Biochemist: The surface this binder covers combines a helical stretch of the target with a neighboring strand and a few loop residues. The target is a DUF3219 family protein from Bacillales, and the binder is a 92-residue minibinder.
Target sequence: MAKQVILNGNRIDVYNYKEETVAEKGEQAIHLSFDFKVSHQEYHDITTLLYDLYFDVSVPEDALEFRGMIDKYYTSLTNLYEEDAVGEFHLELKETDGEED
Starting binder: SLSVRVKRGVDENGNPYYSVSKEEGQERPFARARRVLLLLQDYRVFRPLDIIVEEDDNGDYTVTIEDGDDVFTYDVEDAEEAAERYLEDRRQ

Modelled complex:
């Protein structure tokens, strides 16, 4: 199912999207899991985006907004600066009430 | 002290990958490990490396990069310094 996730105002087209509620410290928290592809041209912008500690997360199709942190990061080991390269990324984010540093 | 390791693997199709997961209480060393990996890939280092980030009780960090038989250990303040020092050491 094609879907968009917005992280700190940056739109990402995702697939294998999963949204669930998990228990954390006796309360319910949102957990997202999704994959996306990154081309050669997009790579630097994506690495810059994913450098942040906290994310304002929006999923417009679900009218979902929350603030979260990445709790899992997966990337294919591919030279993304080759002309035809496409990297595979998997992210998991969990809702947090953490402070900005 | 806290320790986060970037796991290196090969998927079912033989494609290499990196993976790192955050455990409770490891938010900062997890972020640093992710950042070191991101910086090295942005600097065009795509060979298989093992990356370990440790945070001591004072909040000071050590980044260890295992590059085959070579091991590089840095007492650093941030991921940028670790990545830059590794690249400089590798050139020599």
């Amino acid at each position: 199912m094609a879907k968009q996730v917005i992280l700190n105002g940056n739109r990402i087209d995702v697939y294998n999207y999963k949204e669930e509620t998990v228990a954390e410290k006796g309360e319910q928290a949102i957990h997202l899991s999704f994959d996306f592809k990154v081309s050669h041209q997009e790579y630097h912008d994506i690495t810059t985006l994913l450098y942040d500690l906290y994310f304002d997360v929006s999923v417009p199709e679900d009218a979902l907004e929350f603030r979260g942190m990445i709790d899992k990061y997966y990337t294919s080991l591919t030279n993304l600066y080759e002309e035809d390269a496409v990297g595979e990324f998997h992210l998991e984010l969990k809702e947090t009430d953490g402070e900005e540093d | 002290s806290l320790s986060v390791r970037v796991k290196r693997g090969v998927d079912e199709n033989g494609n290499p990958y990196y993976s790192v997961s955050k455990e409770e209480g490891q938010e900062r060393p997890f972020a640093r490990a992710r950042r070191v990996l991101l910086l090295l890939q942005d600097y065009r280092v795509f060979r298989p490396l093992d990356i370990i980030v440790e945070e001591d009780d004072n909040g000071d960090y050590t980044v260890t990069i295992e590059d085959g038989d070579d091991v590089f250990t840095y007492d650093v303040e941030d991921a940028e310094e670790a990545a830059e020092r590794y690249l400089e050491d590798r050139r020599q």
What does that surface offer, and how does the starting design meet it?

Structural biologist: The target's helical side presents H40, Y43, H44, T47, L50, Y51 and D52. Its strand runs from M69 to T78, with K25, L53 and L80 in loops. It is a largely greasy, tyrosine-rich surface with charge at D52, D71 and K72. The binder's strand 2 pairs with the target strand through backbone hydrogen bonds: P16 with L77, Y18 with T75, V20 with Y73, and K22 with D71. Its helix 1 lays F30, R34, R35, L37, L38 and L39 across the rest. Every structure and every outcome we discuss is a computer prediction, not a measurement, so whether any design really binds is unknown.

Biochemist: Each edit is tried on the running best, which for now is the starting design. The first round is N15D, on strand 2. What does it do?

Structural biologist: It makes no clear difference in silico, so the running best stays as it is. Binder N15 has no lasting contact with the target here, and neither does D15. With nothing nearby to meet the new negative charge, a neutral result is plausible.

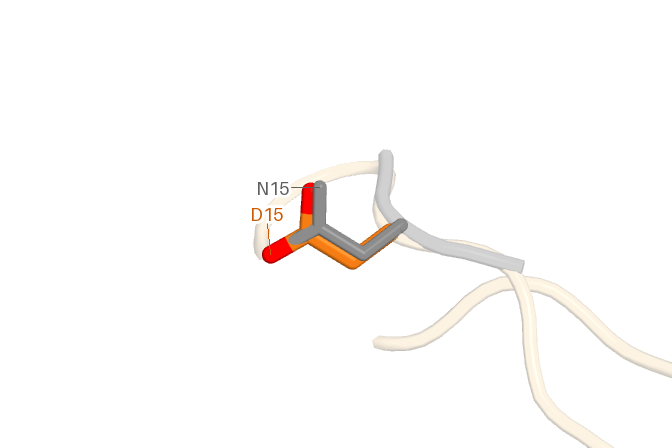
Close-up of N15D, with the old side chain in gray and the new one in orange; target residues are blue in these views, but none is close enough to be drawn here. Throughout, dashed lines are the polar contacts of just the one model drawn; the text counts only contacts that most of the models share.

Biochemist: Now R35K, on helix 1. Both side chains are positively charged, so is the swap harmless?

Structural biologist: No, K35 underperforms in silico and is not carried forward. The side chain of R35 hydrogen-bonds to the backbone of target Y51 and also lies against that residue. For K35, the model settles on no reliable placement. Lysine keeps the charge but has fewer hydrogen-bonding groups, which probably makes it a weaker substitute.

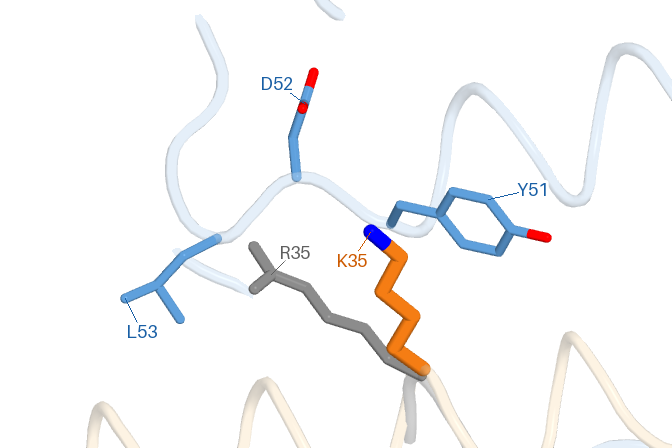
Close-up of R35K with target residues Y51, D52 and L53.

Biochemist: Back to strand 2 for V20L, which makes a greasy side chain slightly larger. How does it fare?

Structural biologist: It is expected to help, and L20 joins the running best. V20 pairs with target Y73 through the backbone and its side chain rests on the same tyrosine. L20 keeps the backbone pairing, but the side-chain packing is no longer listed. The contacts therefore don't explain the gain.

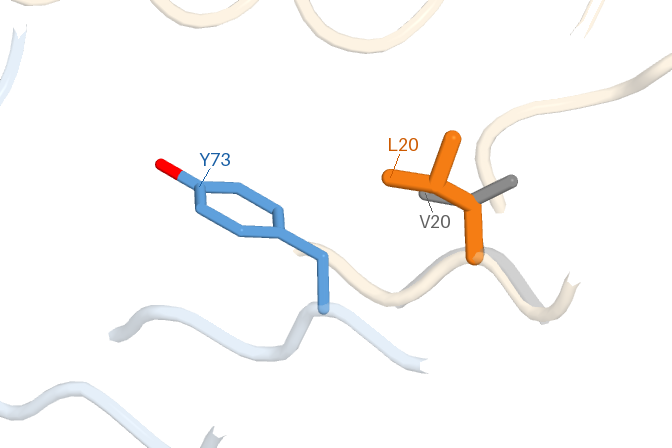
Close-up of V20L with target residue Y73.

Biochemist: What about L37H on helix 1, where a greasy side chain becomes a polar ring?

Structural biologist: That edit is expected to hurt badly, so L37 stays. L37 sits against target Y73, while H37 makes only slight contact with it, and neighboring L38 loses its own hold on Y73. Binder K22 gains a salt bridge with D71, but that doesn't rescue the design. Histidine's polarity is probably a poor match for this greasy spot.

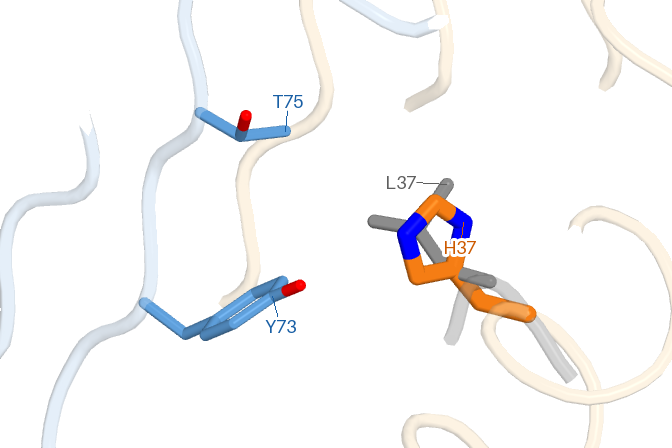
Close-up of L37H with target residues Y73 and T75.

Biochemist: This round combines four edits: S1Q/Y18F/L20V/E24D. Positions 18 and 20 are on strand 2, and 1 and 24 are in loops. What happens?

Structural biologist: The combination falls far behind the running best in silico, and all four edits are dropped. Before the change, Y18 pairs with target T75 and packs on it, and L20 pairs with Y73. S1 has no lasting target contact, and E24 lies near another negative charge. Afterward, none of the four has a dependable predicted position. The blame can't be assigned to any one edit.

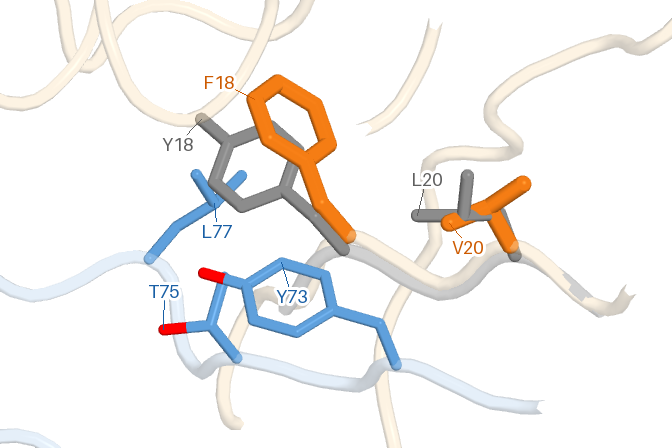
Close-up of Y18F and L20V with target residues Y73, T75 and L77.

Biochemist: Y17S, also on strand 2, replaces a large aromatic with a very small polar side chain. Does the binder miss the ring?

Structural biologist: Apparently not: Y17S outperforms the running best in silico and is carried forward. Y17 packs on target Y74, whereas S17 touches both Y74 and S76. Elsewhere, binder D11 gains a hydrogen bond to S76 and R44 gains one to H40. A small polar side chain may simply fit better beside this part of the strand.

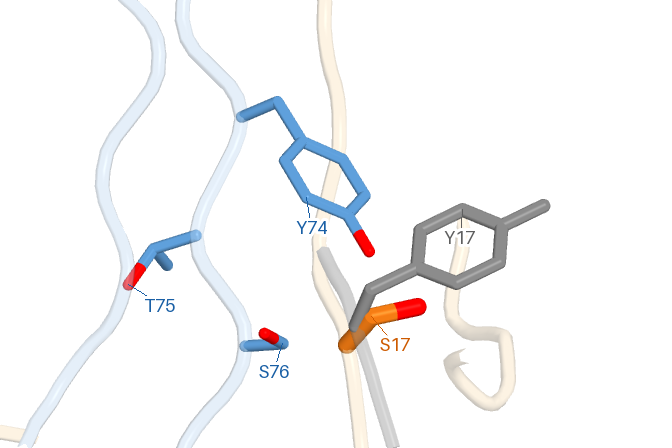
Close-up of Y17S with target residues Y74, T75 and S76.

Biochemist: Then S17I tests the same position with a branched, greasy side chain. Does it do as well?

Structural biologist: It is expected to hurt a great deal, and S17 is kept. I17 still touches Y74 and S76, the same target residues as S17, so the contact list doesn't account for the drop. Isoleucine is bulkier and can't hydrogen-bond through its side chain, and either property could matter here.

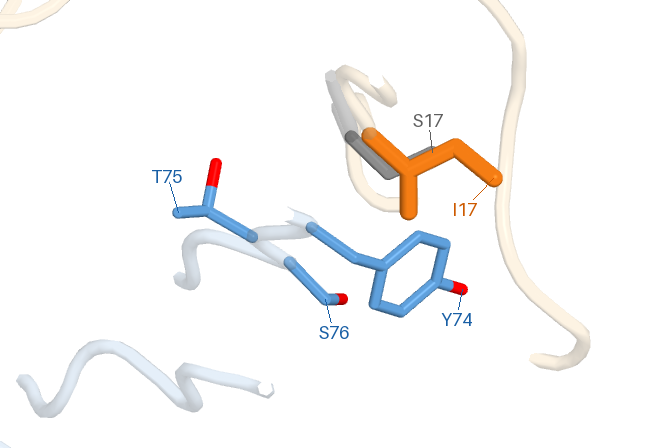
Close-up of S17I with target residues Y74, T75 and S76.

Biochemist: At the end of helix 1, D42Q removes a negative charge but keeps a polar side chain. Is the charge needed?

Structural biologist: Seemingly not, since the two versions come out level in silico, and D42 remains. D42 hydrogen-bonds to target H44 and packs on H44 and T47. Q42 keeps the packing and hydrogen-bonds to T47 and T48 instead. One set of polar contacts seems to stand in for the other.

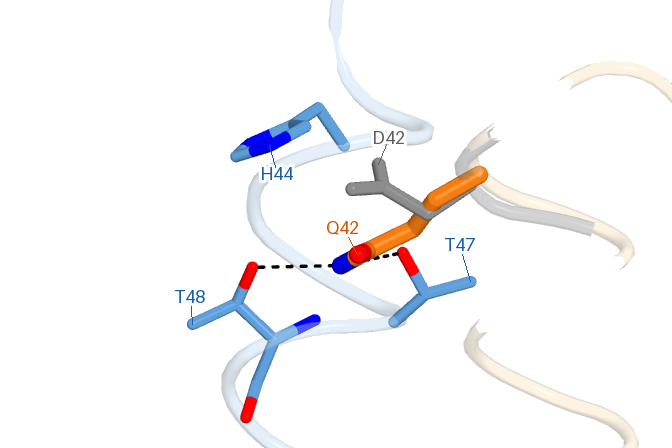
Close-up of D42Q with target residues H44, T47 and T48.

Biochemist: And D42L, which takes away the polarity as well?

Structural biologist: Again there is no clear change, so D42 stays in the running best. L42 still packs on H44 but loses D42's hydrogen bond to it, while the backbone at 42 gains one to Y81. Around it, R44 and F46 pick up packing on Y81, but Q41 loses its hydrogen bond to Y73 and R44 its bond to H40. These gains and losses may roughly cancel.

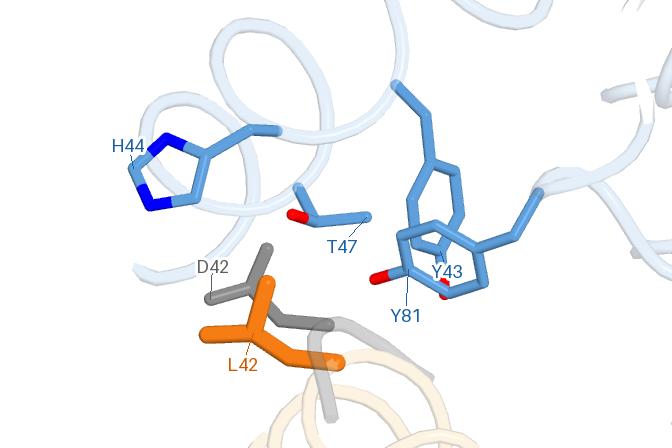
Close-up of D42L with target residues Y43, H44, T47 and Y81.

Biochemist: E80F moves to helix 2, exchanging an acid for an aromatic ring. Does the ring find a place?

Structural biologist: No, this edit is expected to hurt, and E80 is retained. E80 hydrogen-bonds to target Y51, while F80 has no lasting contact with the target. Phenylalanine has no polar group on its side chain to replace that bond, which probably contributes to the loss.

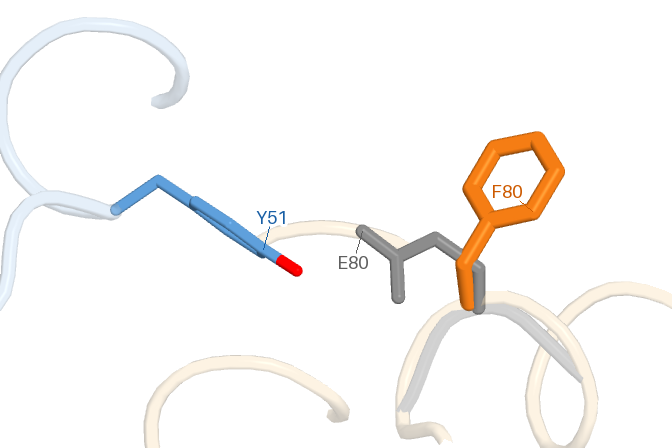
Close-up of E80F with target residue Y51.

Biochemist: K22R, in the loop after strand 2, keeps the positive charge. Does arginine add anything?

Structural biologist: It adds contacts but no clear benefit in silico, so K22 stays. K22 pairs with target D71 through the backbone and packs on it. R22 does both, and also reaches M69 and hydrogen-bonds to the backbone of I70. Either positive side chain seems suited to a place beside the negative D71.

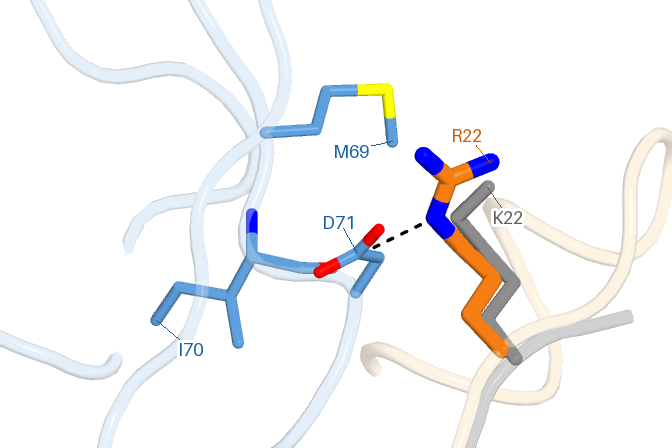
Close-up of K22R with target residues M69, I70 and D71.

Biochemist: Another combined round: L37Y/L39I/Q41E on helix 1, plus E80V on helix 2. What is the outcome?

Structural biologist: The set underperforms by a wide margin in silico, and none of it is kept. In the running best, L37 packs on target Y73 and L39 on Y51. Q41 packs on Y43 and hydrogen-bonds to Y43 and Y73, and E80 hydrogen-bonds to Y51. The model can't place any of the four replacements reliably. Several contacts are disturbed at once, so the individual costs can't be separated.

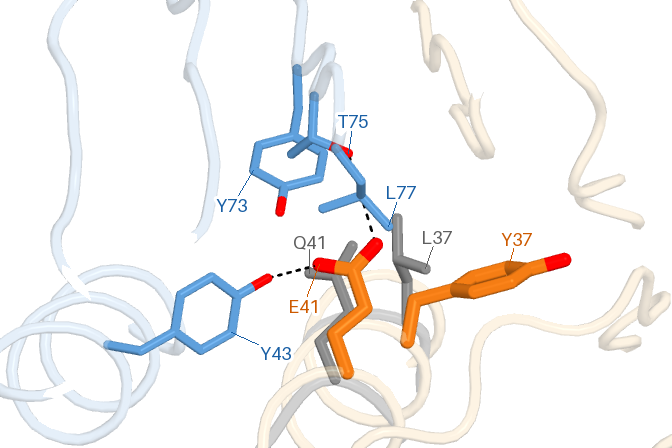
Close-up of L37Y and Q41E with target residues Y43, Y73, T75 and L77.

Biochemist: F30Y, on helix 1, adds just one hydroxyl to an aromatic ring. Is that tolerated?

Structural biologist: Not well: Y30 is expected to hurt, and F30 stays. F30 packs on target I70 and D71. Y30 makes only light contact with I70, D71, K72 and Y73, even though K22 gains a salt bridge with D71. The added polar group may disturb a close greasy fit.

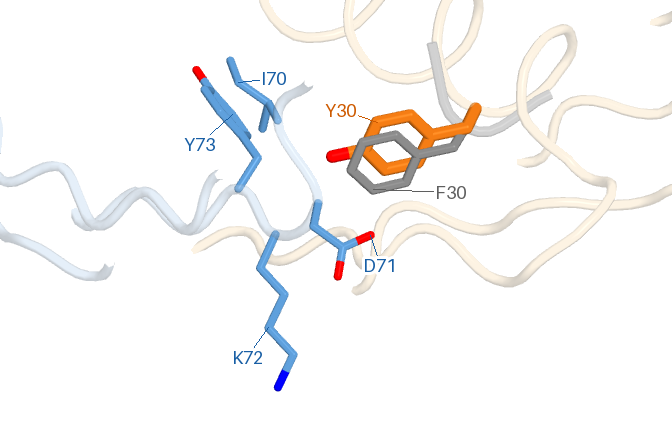
Close-up of F30Y with target residues I70, D71, K72 and Y73.

Biochemist: R34L, one turn further along helix 1, gives up a charge and its hydrogen bonds. What does that cost?

Structural biologist: Nothing overall: L34 outperforms R34 in silico and enters the running best. The side chain of R34 hydrogen-bonds to the backbone of target L50 and D52, and packs on I70 and Y73. L34 loses those bonds, keeps the packing and adds L53. R35 also reaches L53, and F30 and K22 now touch M69, though E27 no longer does. An uncharged, greasy side chain probably suits these neighbors better.

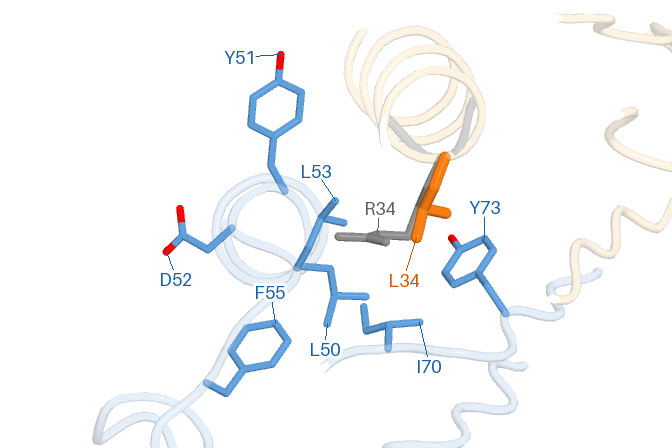
Close-up of R34L with target residues L50, Y51, D52, L53, F55, I70 and Y73.

Biochemist: At position 20 on strand 2, L20E introduces a negative charge. Could the target's K72 welcome it?

Structural biologist: The prediction says otherwise: L20E is expected to hurt severely, and L20 stays. L20 pairs with target Y73 through the backbone. E20 has no such bond listed and only grazes K72. D11 also loses its contacts with S76, and N15 its packing on L77. A charged side chain is probably a poor match beside Y73.

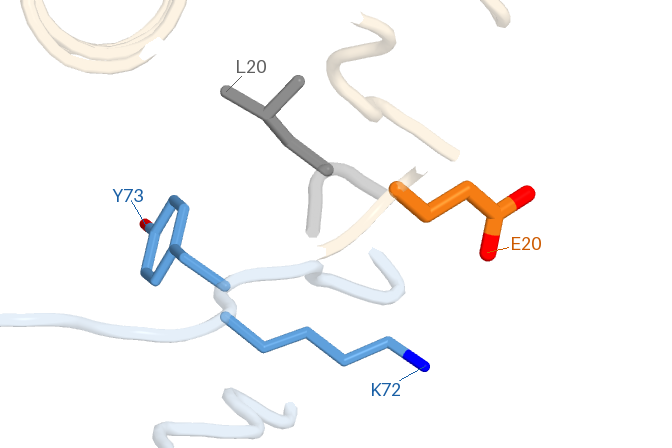
Close-up of L20E with target residues K72 and Y73.

Biochemist: Here four edits arrive together again: N15F/L20W on strand 2, with E24Q and F46V in loops. How do they do?

Structural biologist: Far worse than the running best in silico, so all four are rejected. By now N15 packs on target L77 and T78 and hydrogen-bonds to the backbone of L77. L20 pairs with Y73, F46 packs on Y43 and L77, and E24 lightly touches K25. None of the new side chains has a trustworthy predicted position, and the round can't say which edit does the damage.

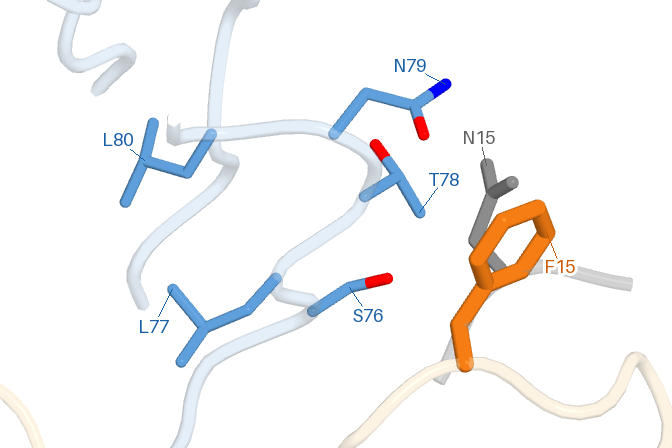
Close-up of N15F with target residues S76, L77, T78, N79 and L80.

Biochemist: F30L returns to helix 1, keeping the greasy character but losing the ring. Is greasiness enough?

Structural biologist: No, the edit is expected to hurt strongly, and F30 remains. F30 packs on target M69, I70 and D71, while L30 only skims I70 and D71. K22 gains a salt bridge with D71, but N15 loses its packing on L77, and D42 its contacts with H44 and T47. Leucine probably fills less of the space that the flat ring occupies.

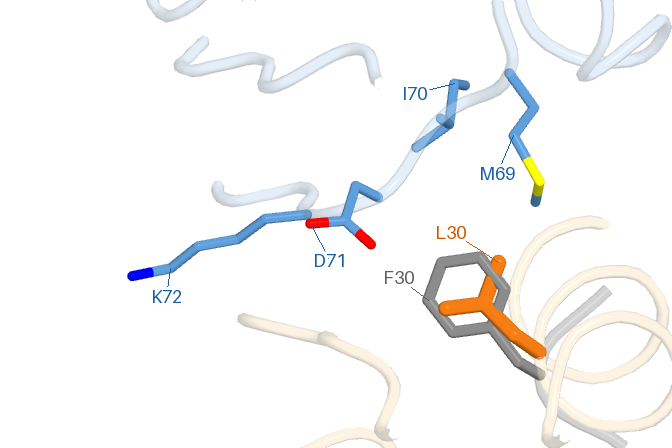
Close-up of F30L with target residues M69, I70, D71 and K72.

Biochemist: The combination S1Q/L20V/V45I/D57E puts valine back at position 20 on strand 2. The other three edits are in loops. Where does that leave the design?

Structural biologist: It outperforms the running best in silico, and all four edits are carried forward. V20 keeps the backbone pairing with target Y73 and regains packing on it. Positions 1, 45 and 57 have no lasting target contact before or after. The restored packing may help, but this round doesn't isolate it, so the credit stays shared.

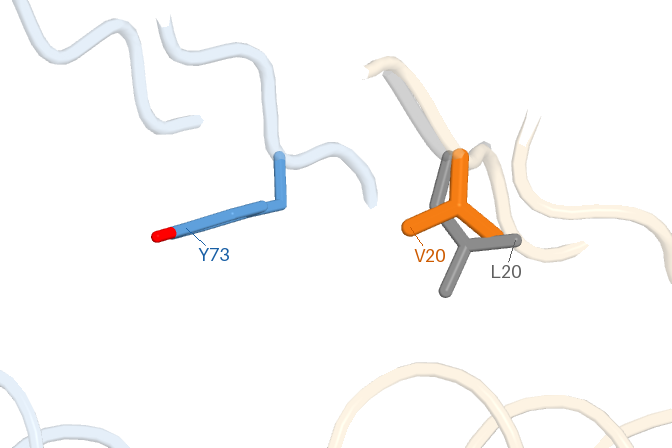
Close-up of L20V with target residue Y73.

Biochemist: L34R puts the original arginine back on helix 1, in this newer background. Does leucine still look better there?

Structural biologist: Very much so: L34R is expected to hurt badly, and L34 stays. R34 recovers its hydrogen bonds to the backbone of target L50 and D52, but loses packing on L53. R35 also loses L53, L38 loses Y51, and Q41 loses its packing on Y43. As before, greasy contact seems worth more here than arginine's polar bonds.

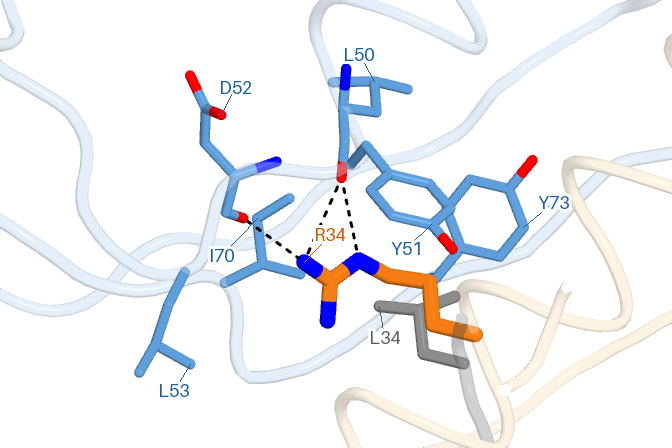
Close-up of L34R with target residues L50, Y51, D52, L53, I70 and Y73.

Biochemist: So which design is the overall best?

Structural biologist: It is the one carrying S1Q/Y17S/R34L/V45I/D57E relative to the start, with V20 back to its original identity. It is predicted to be far better than the starting design.
Final binder: QLSVRVKRGVDENGNPSYSVSKEEGQERPFARALRVLLLLQDYRIFRPLDIIVEEDENGDYTVTIEDGDDVFTYDVEDAEEAAERYLEDRRQ

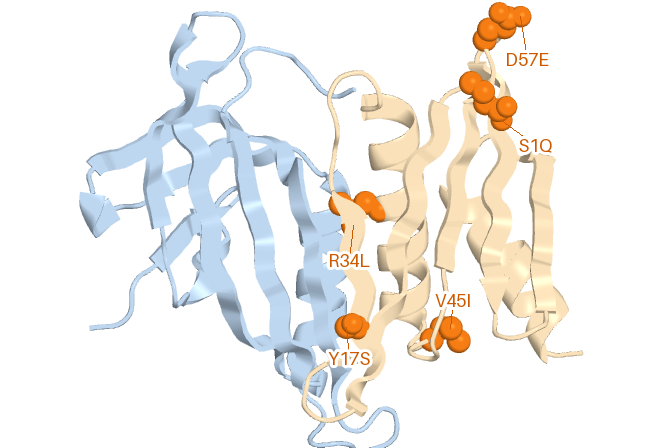
The whole final complex, with the target in pale blue, the binder in pale orange, and the side chains that differ from the start as orange spheres.

Biochemist: What, then, does this target want from a binder?

Structural biologist: The predictions favor a strand that pairs with the target's Y73, T75 and L77, next to a helix that presents mostly greasy side chains. On the strand, position 17 favors small, polar serine over tyrosine or isoleucine. Position 20 favors a greasy side chain and not glutamate. Leucine wins over valine there once, but valine returns in a successful combination, so their order is unsettled. At 22, lysine and arginine do equally well beside D71.

On the helix, position 30 wants phenylalanine specifically, since both tyrosine and leucine lose. Position 34 favors leucine over arginine in two backgrounds, against L53, I70 and Y73. Its neighbor 35 is different: arginine, bonded to the backbone of Y51, is favored over lysine. Position 37 favors leucine over histidine against Y73; tyrosine fails there only as part of a combination.

Position 80 favors glutamate, which can bond with Y51, over phenylalanine. Position 42 is forgiving, with aspartate, glutamine and leucine about equal.

Biochemist: And what should a designer avoid, or leave open?

Structural biologist: Avoid placing a charge against the greasy patches at 20 and 34, and avoid assuming that similar side chains are interchangeable, as 30 and 35 show. Don't judge an edit by its contact count either: R22 gains contacts without a clear benefit, and I17 keeps its contacts yet does far worse. Positions 18, 24, 39, 41 and 46 change only within losing combinations, so their individual preferences remain open. So do the separate effects of the edits at 1, 45 and 57.